# Nanobody design against a STAS-like protein from Desulfobacula

The target is a STAS-like domain-containing protein from Desulfobacula sp., and the sequence used may represent one domain of it.

Target sequence: MHAIKELTINISKDYSKYIGPREKRVASFSGEDFRERFLEENFKTYDRINIELDGTLGYPWDFLDETFGVMARKHGQKKFWEKFNLISINNYVIDKITYIVNHSKKENNQKQ

Starting nanobody (VHH): QVQLQESGGGLVQAGGSLRLSCAASGHTKGINTMGWFRQAPGKEREFVGAIKLFGEGTSYADSVKDRFTISRDNAKNTVYLEMNNLKPEDTAVYYCAASKEIGEPSKKPEDYDYWGQGTQVTVSS

The target site considered here comprises K13, D14, Y15, R37, F38, E41 and N42 in helices, and L7 and I9 in strands. Numbering is sequential along each chain, with no antibody scheme. The structures are computed, so read every effect on binding as a prediction rather than a measurement.

Each trial mutates the binder and compares the result with the running best. At first this is the starting nanobody, which the model cannot place reliably on the target.

1. Q: F54 in CDR2 and I102 and G103 in CDR3 have no dependable contacts. What does F54→H/I102→T/G103→A do? A: By the model, the variant is less likely to bind, and its placement remains uncertain. Making two greasy side chains more polar may remove useful packing surface, but no contacts support that guess.

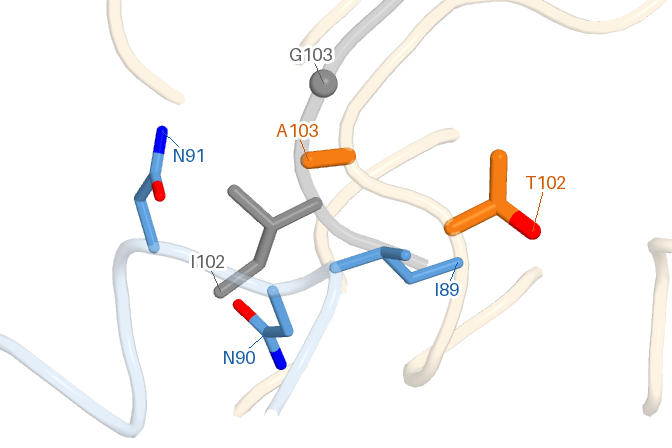
I102→T/G103→A near target I89, N90 and N91, with the old binder overlaid on the new pose, old side chains gray, new ones orange and target residues blue. In every panel, a dashed line is a polar contact in that particular model; the text counts only contacts that most of the models share.

2. Q: G30 in CDR1, like I102, has no known partner. How does G30→Q/I102→S fare? A: The predicted chance of binding falls, with no settled pose. Glutamine restricts a flexible glycine position and serine removes hydrophobic bulk; either could matter.

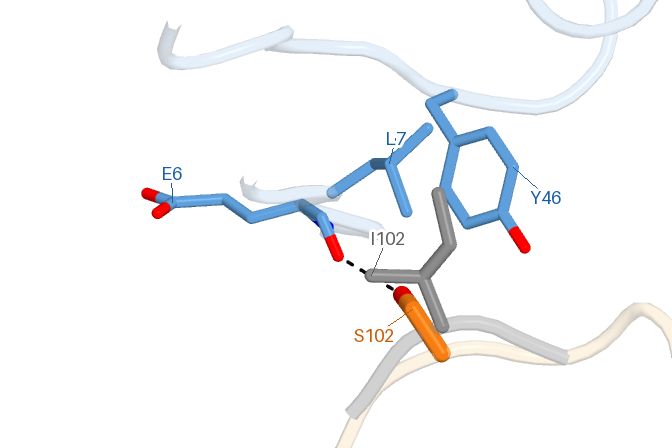
I102→S near target E6, L7 and Y46, with the old binder overlaid on the new pose.

3. Q: G30→K/N32→T/I102→F alters CDR1 and CDR3, neither yet located on the target. What follows? A: Binding becomes less likely in the model, and no trustworthy pose appears. Position 102 stays hydrophobic this time, but the two CDR1 mutations obscure whether it tolerates a ring.

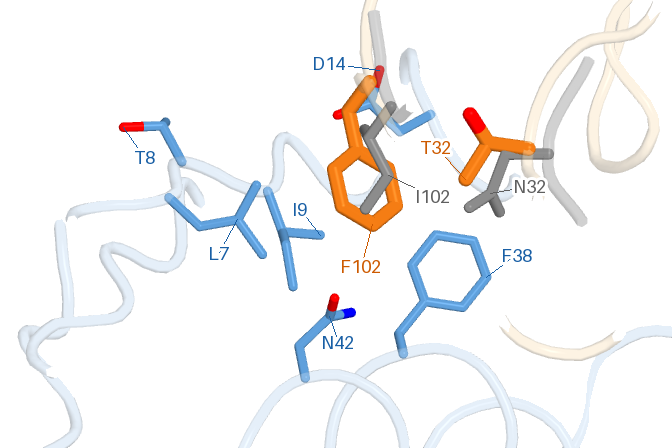
I102→F/N32→T with target L7, I9, D14, F38 and N42.

4. Q: N32 and G103 are small residues without established contacts. What is the effect of N32→R/G103→I? A: The model rates this variant less likely to bind and still cannot place it. The added bulk might crowd the loops, though there is no reliable interface to check.

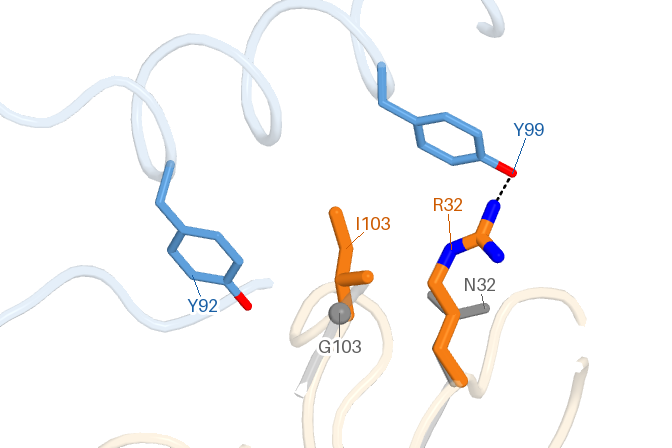
N32→R/G103→I near target Y92 and Y99, with the old binder overlaid on the new pose.

5. Q: K29 in CDR1 and F54 and E56 in CDR2 have no defined partners. What comes of K29→W/F54→I/E56→Q? A: Predicted binding is less likely. Two charges disappear and an aromatic ring shifts from CDR2 to CDR1, but the pose stays unresolved and the cause unknown.

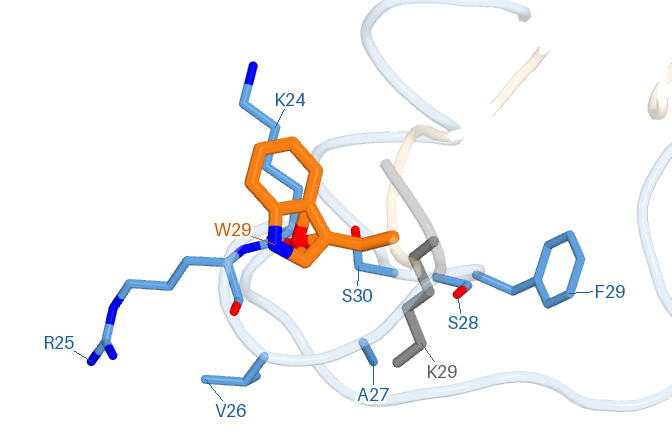
K29→W beside target residues K24 through S30, with the old binder overlaid on the new pose.

6. Q: G30→N/F54→Y/G55→A replaces two glycines and adds a hydroxyl to a ring, all at positions without known contacts. What happens? A: This variant is less likely to bind, by the model, and has no firm placement. Glycine permits backbone turns that other residues resist, so loop strain is one possibility.

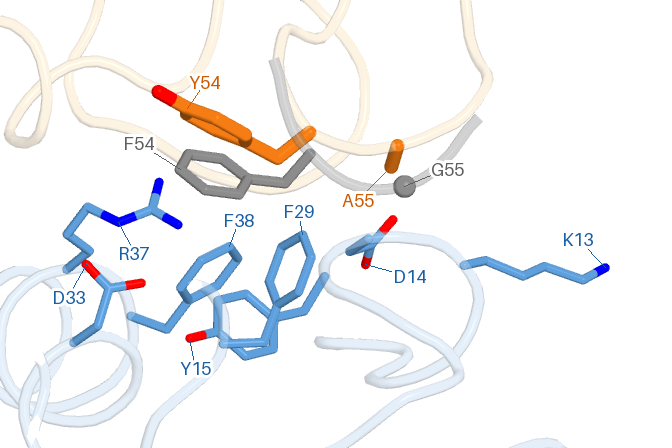
F54→Y/G55→A with target K13, D14, Y15, R37 and F38.

7. Q: K29, G30 and G103 have no reliable contacts. How does K29→Y/G30→K/G103→Y compare? A: The modelled likelihood of binding drops. The added tyrosines yield no convincing pose, and their effects cannot be separated from that of the new lysine.

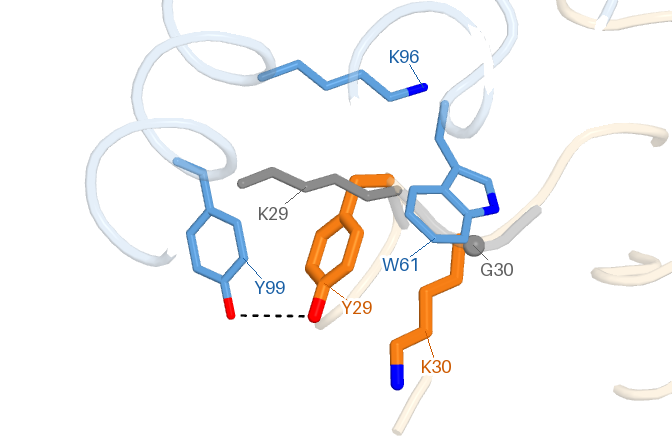
K29→Y/G30→K near target W61, K96 and Y99, with the old binder overlaid on the new pose.

8. Q: T33 in CDR1 and E101 in CDR3 also lack established partners. What does T33→V/E101→T do? A: The variant is more likely to bind, by the model, and becomes the running best, carrying both mutations forward. A pose emerges, yet neither new residue touches the target consistently. Removing a hydroxyl and a negative charge may help the loops settle, though the contacts do not explain the gain.

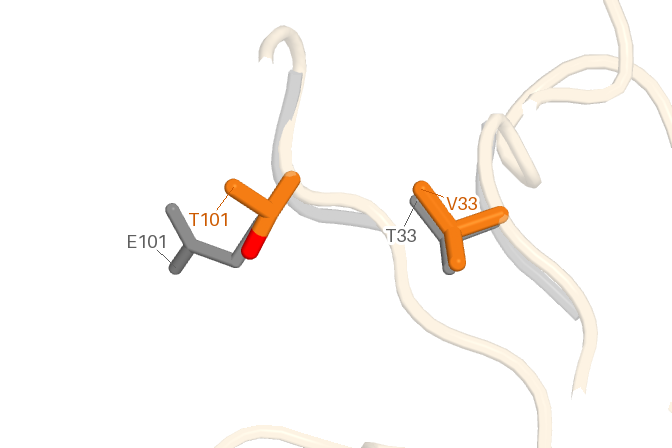
E101→T/T33→V, with no target residue close enough to be drawn.

9. Q: Binder K29 now forms a salt bridge with target E36 and lies against E36 and R37, close to the like-charged target K24. Binder N32 grazes target F38, while E104 in CDR3 has no lasting contact. What follows from K29→L/N32→Y/E104→T? A: The model finds binding far less likely, and the pose becomes unreliable. Leucine cannot keep the salt bridge, which may matter in this background, but none of the three mutations is isolated.

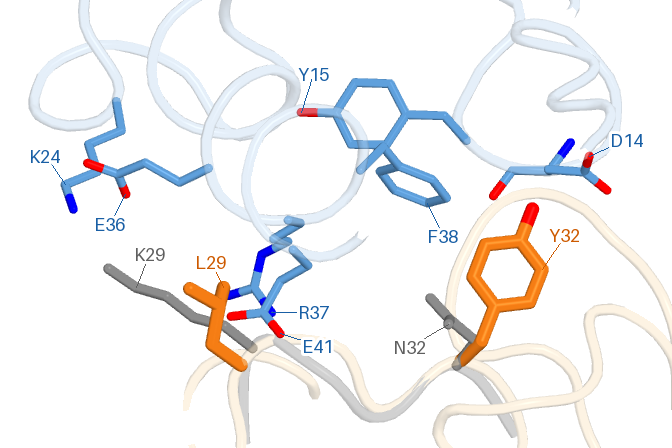
K29→L/N32→Y overlaid on the earlier pose, with target K24, E36, R37, F38 and E41.

10. Q: What about K29→L/N32→Y alone, replacing the same bridge to target E36 and light touch on target F38? A: Binding is again predicted to be far less likely, without a dependable pose. E104→T is therefore not needed for the drop. The CDR1 pair suffices, perhaps because the loops as they stand cannot seat the new side chains.

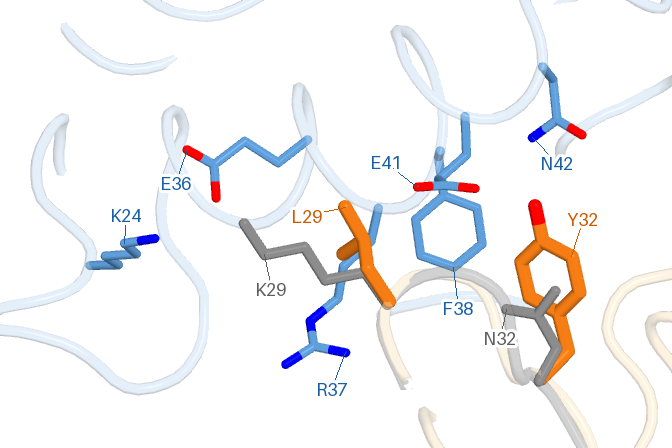
K29→L/N32→Y overlaid on the earlier pose, with target E36, R37, F38, E41 and N42.

11. Q: Binder K29 pairs with target E36, F54 rests on target Y15 and R37, and I102 nestles against target L7, I9, D14 and F38. What does K29→D/F54→D/I102→L bring? A: The modelled chance of binding falls sharply and the pose is lost. Aspartate at 29 could repel target E36, and aspartate at 54 gives up aromatic packing. Even leucine may fit differently from isoleucine, so blame cannot be assigned.

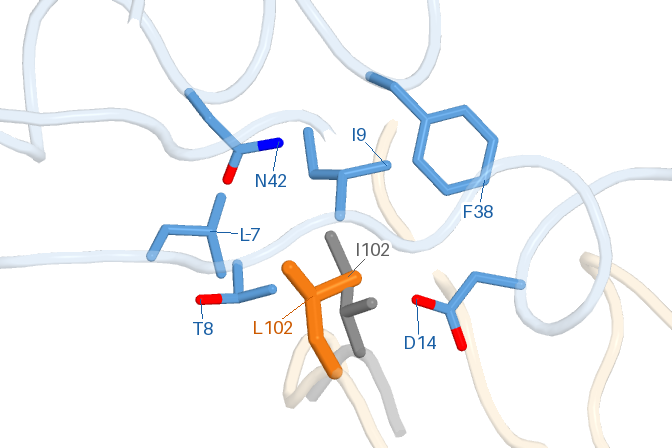
I102→L overlaid on the earlier pose, with target L7, I9, D14 and F38.

12. Q: Binder G103 only brushes target D14, and K29 bridges to target E36. How does K29→L/G103→R fare? A: By the model, it is much less likely to bind, with no clear placement. Arginine could in principle pair with target D14, but may instead distort CDR3 beside I102 while the CDR1 salt bridge is also missing.

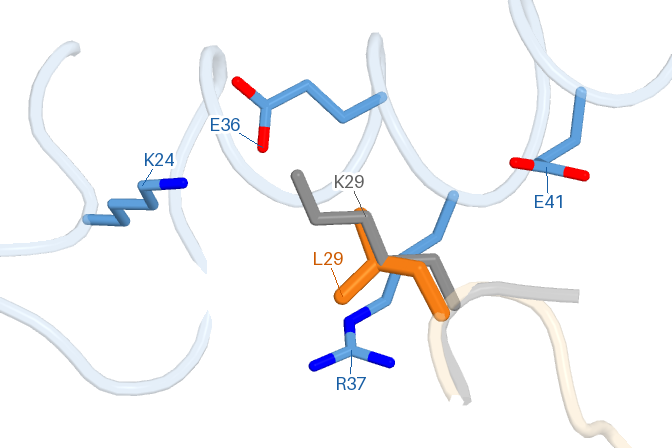
K29→L overlaid on the earlier pose, with target K24, E36, R37 and E41.

13. Q: Binder G30 skims target E41. K52 in CDR2 hydrogen-bonds to the backbone of target K13 and forms a salt bridge with target D14, while I102 covers the patch around target L7, I9 and F38. What is the effect of G30→A/K52→S/I102→Y? A: Binding is far less likely in the prediction, and no firm pose survives. Serine lacks lysine's reach and charge, and tyrosine may be too large for the patch, though neither is tested alone.

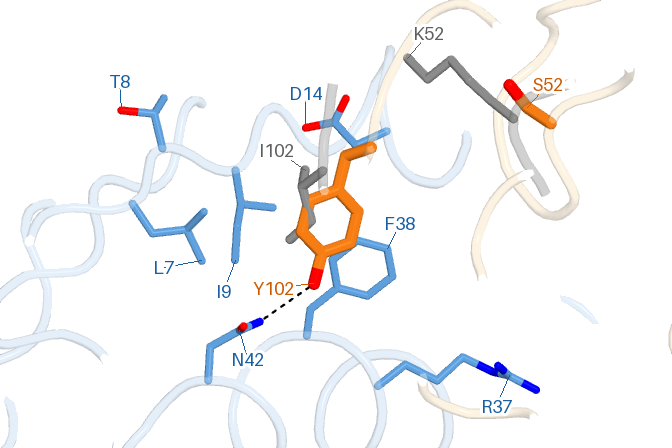
I102→Y/K52→S with target L7, I9, D14, R37 and F38.

14. Q: Binder H27 in CDR1 leans on target E41 and hydrogen-bonds to it, and F54 lies against target Y15 and R37. What comes of H27→Q/F54→L? A: The model judges binding less likely and can no longer place the binder with confidence. Glutamine can still hydrogen-bond and leucine is still hydrophobic, which suggests that ring shape matters at one or both positions.

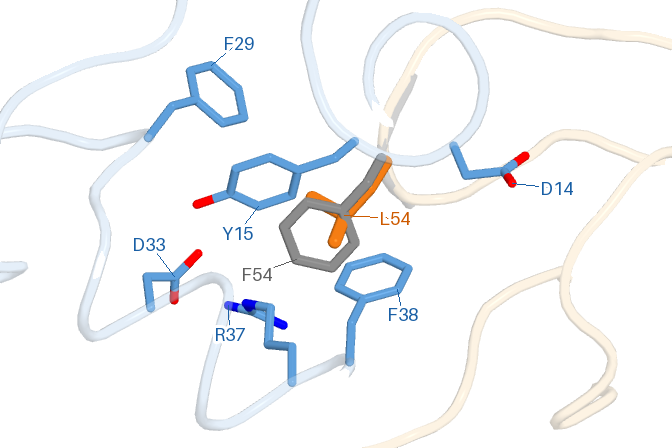
F54→L with target D14, Y15, R37 and F38.

15. Q: Binder K29 bridges to target E36, N32 grazes target F38, and S106 in CDR3 makes no persistent contact. What does K29→L/N32→Y/S106→G do? A: This variant is far more likely to bind, by the model, and becomes the running best with all three mutations. L29 packs against target E41 and no longer puts a positive charge near target K24. Y32 rests on target F38 and hydrogen-bonds to target N42 and the backbone of target R37, suiting a spot that offers both a ring and polar partners. Only S106→G separates this design from trial 10, so it accounts for the reversal, although G106 has no steady target contact. Glycine may let CDR3 adjust so that the new CDR1 fits; its effect alone is untested.

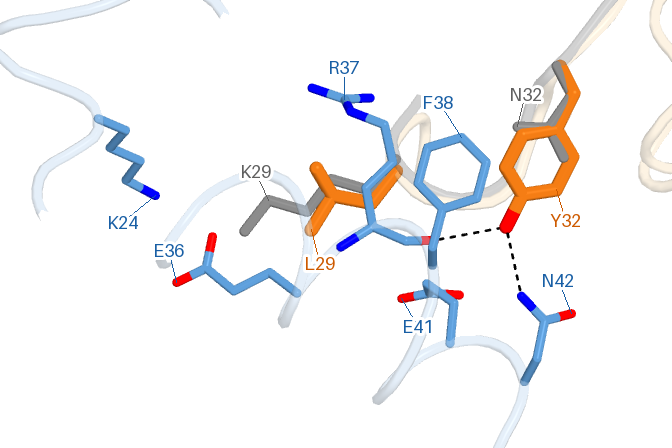
K29→L/N32→Y with target K24, E36, R37, F38, E41 and N42.

16. Q: Binder G30 lightly touches target E41, and Y32 engages target R37, F38 and N42. How does G30→E/Y32→H compare? A: The predicted likelihood of binding plunges, and the pose dissolves. Glutamate may repel target E41, while the shorter histidine may miss tyrosine's hydrogen-bond partners.

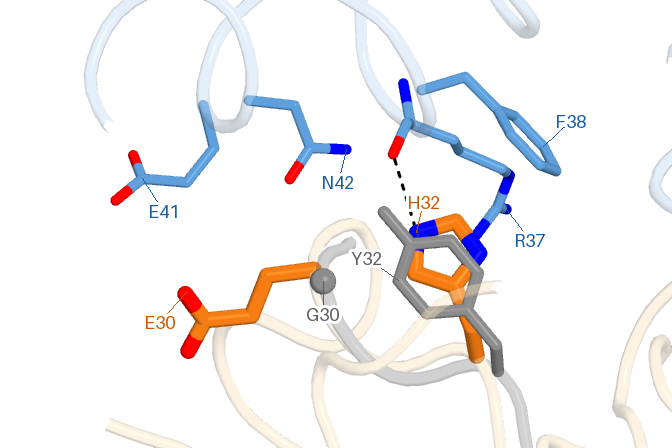
Y32→H/G30→E with target R37, F38, E41 and N42.

17. Q: Binder H27 hydrogen-bonds to target E41, T28 just reaches target R37, and Y32 packs and hydrogen-bonds around target F38. What follows from H27→V/T28→G/Y32→L? A: The variant is much less likely to bind, according to the model, and lacks a reliable pose. Neither valine nor leucine has a side chain that can hydrogen-bond, and glycine may loosen CDR1. These probable costs cannot be separated.

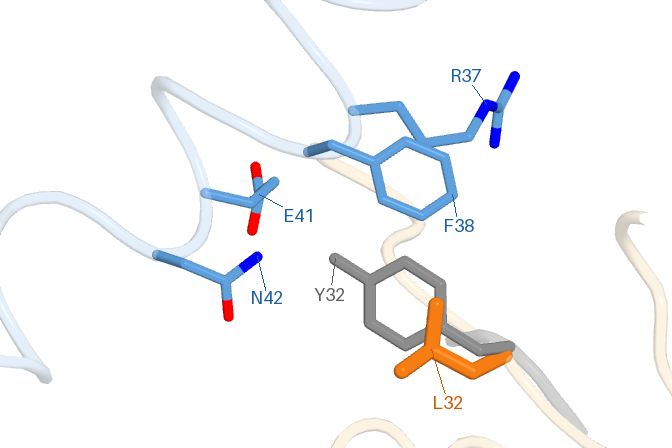
Y32→L overlaid on the earlier pose, with target R37, F38, E41 and N42.

18. Q: Binder L29 packs against target E41, which G30 only brushes. What is the effect of L29→K/G30→R? A: Binding is less likely by the model, although a pose remains. K29 regains its salt bridge to target E36 and packing on target R37, along with its closeness to the positive target K24. R30 lies against target E41 and forms a salt bridge with it, but binder H27 loses its hydrogen bond to that residue. Arginine may compete with histidine for E41, and exposed salt bridges often gain little over contact with water.

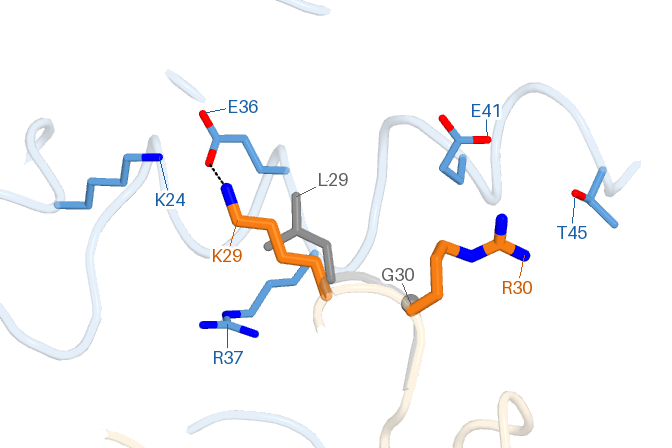
L29→K/G30→R with target K24, E36, R37, E41 and T45.

The overall best is the design from trial 15, which carries K29→L/N32→Y/T33→V/E101→T/S106→G. By the model it is far more likely to bind than the start, with moderate confidence in the interface.

Final sequence: QVQLQESGGGLVQAGGSLRLSCAASGHTLGIYVMGWFRQAPGKEREFVGAIKLFGEGTSYADSVKDRFTISRDNAKNTVYLEMNNLKPEDTAVYYCAASKTIGEPGKKPEDYDYWGQGTQVTVSS

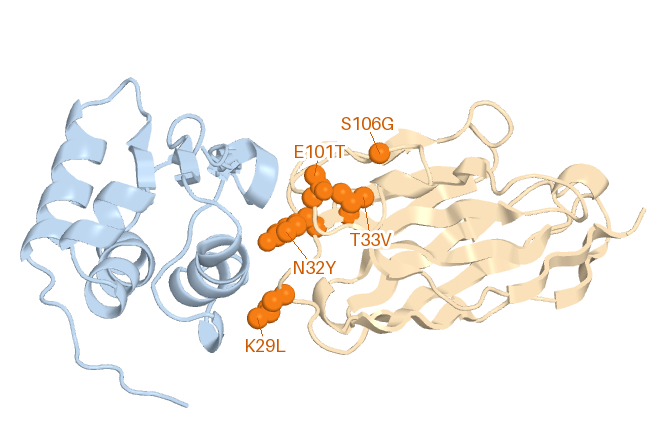
The whole final complex, with the target pale blue, the binder pale orange and side chains that differ from the start as orange spheres.

What the predictions favor for this target is a binder that surrounds target F38 with hydrophobic side chains and adds hydrogen bonds nearby. Binder Y32 supplies both a ring and bonds to target R37 and N42. Aromatic F54 covers target Y15, R37 and F38, and branched, greasy I102 meets target L7, I9, D14 and F38. At target E41, the favored partners are a hydrogen-bonding histidine at binder position 27 and a nonpolar leucine at 29. In CDR2, the long side chain of K52 reaches the backbone of target K13, while G55 makes a backbone-to-backbone hydrogen bond with target Y15.

The predictions also favor keeping binder V33, T101 and G106 despite their lack of steady contacts, with L29 and Y32 paying off only alongside G106. They argue against replacing binder glycines 30, 55 and 103, exchanging the rings at 27 and 54 or the tyrosine at 32, altering I102, or adding charges merely to gain salt bridges. Because every trial combines mutations, these cautions are less certain for any single position.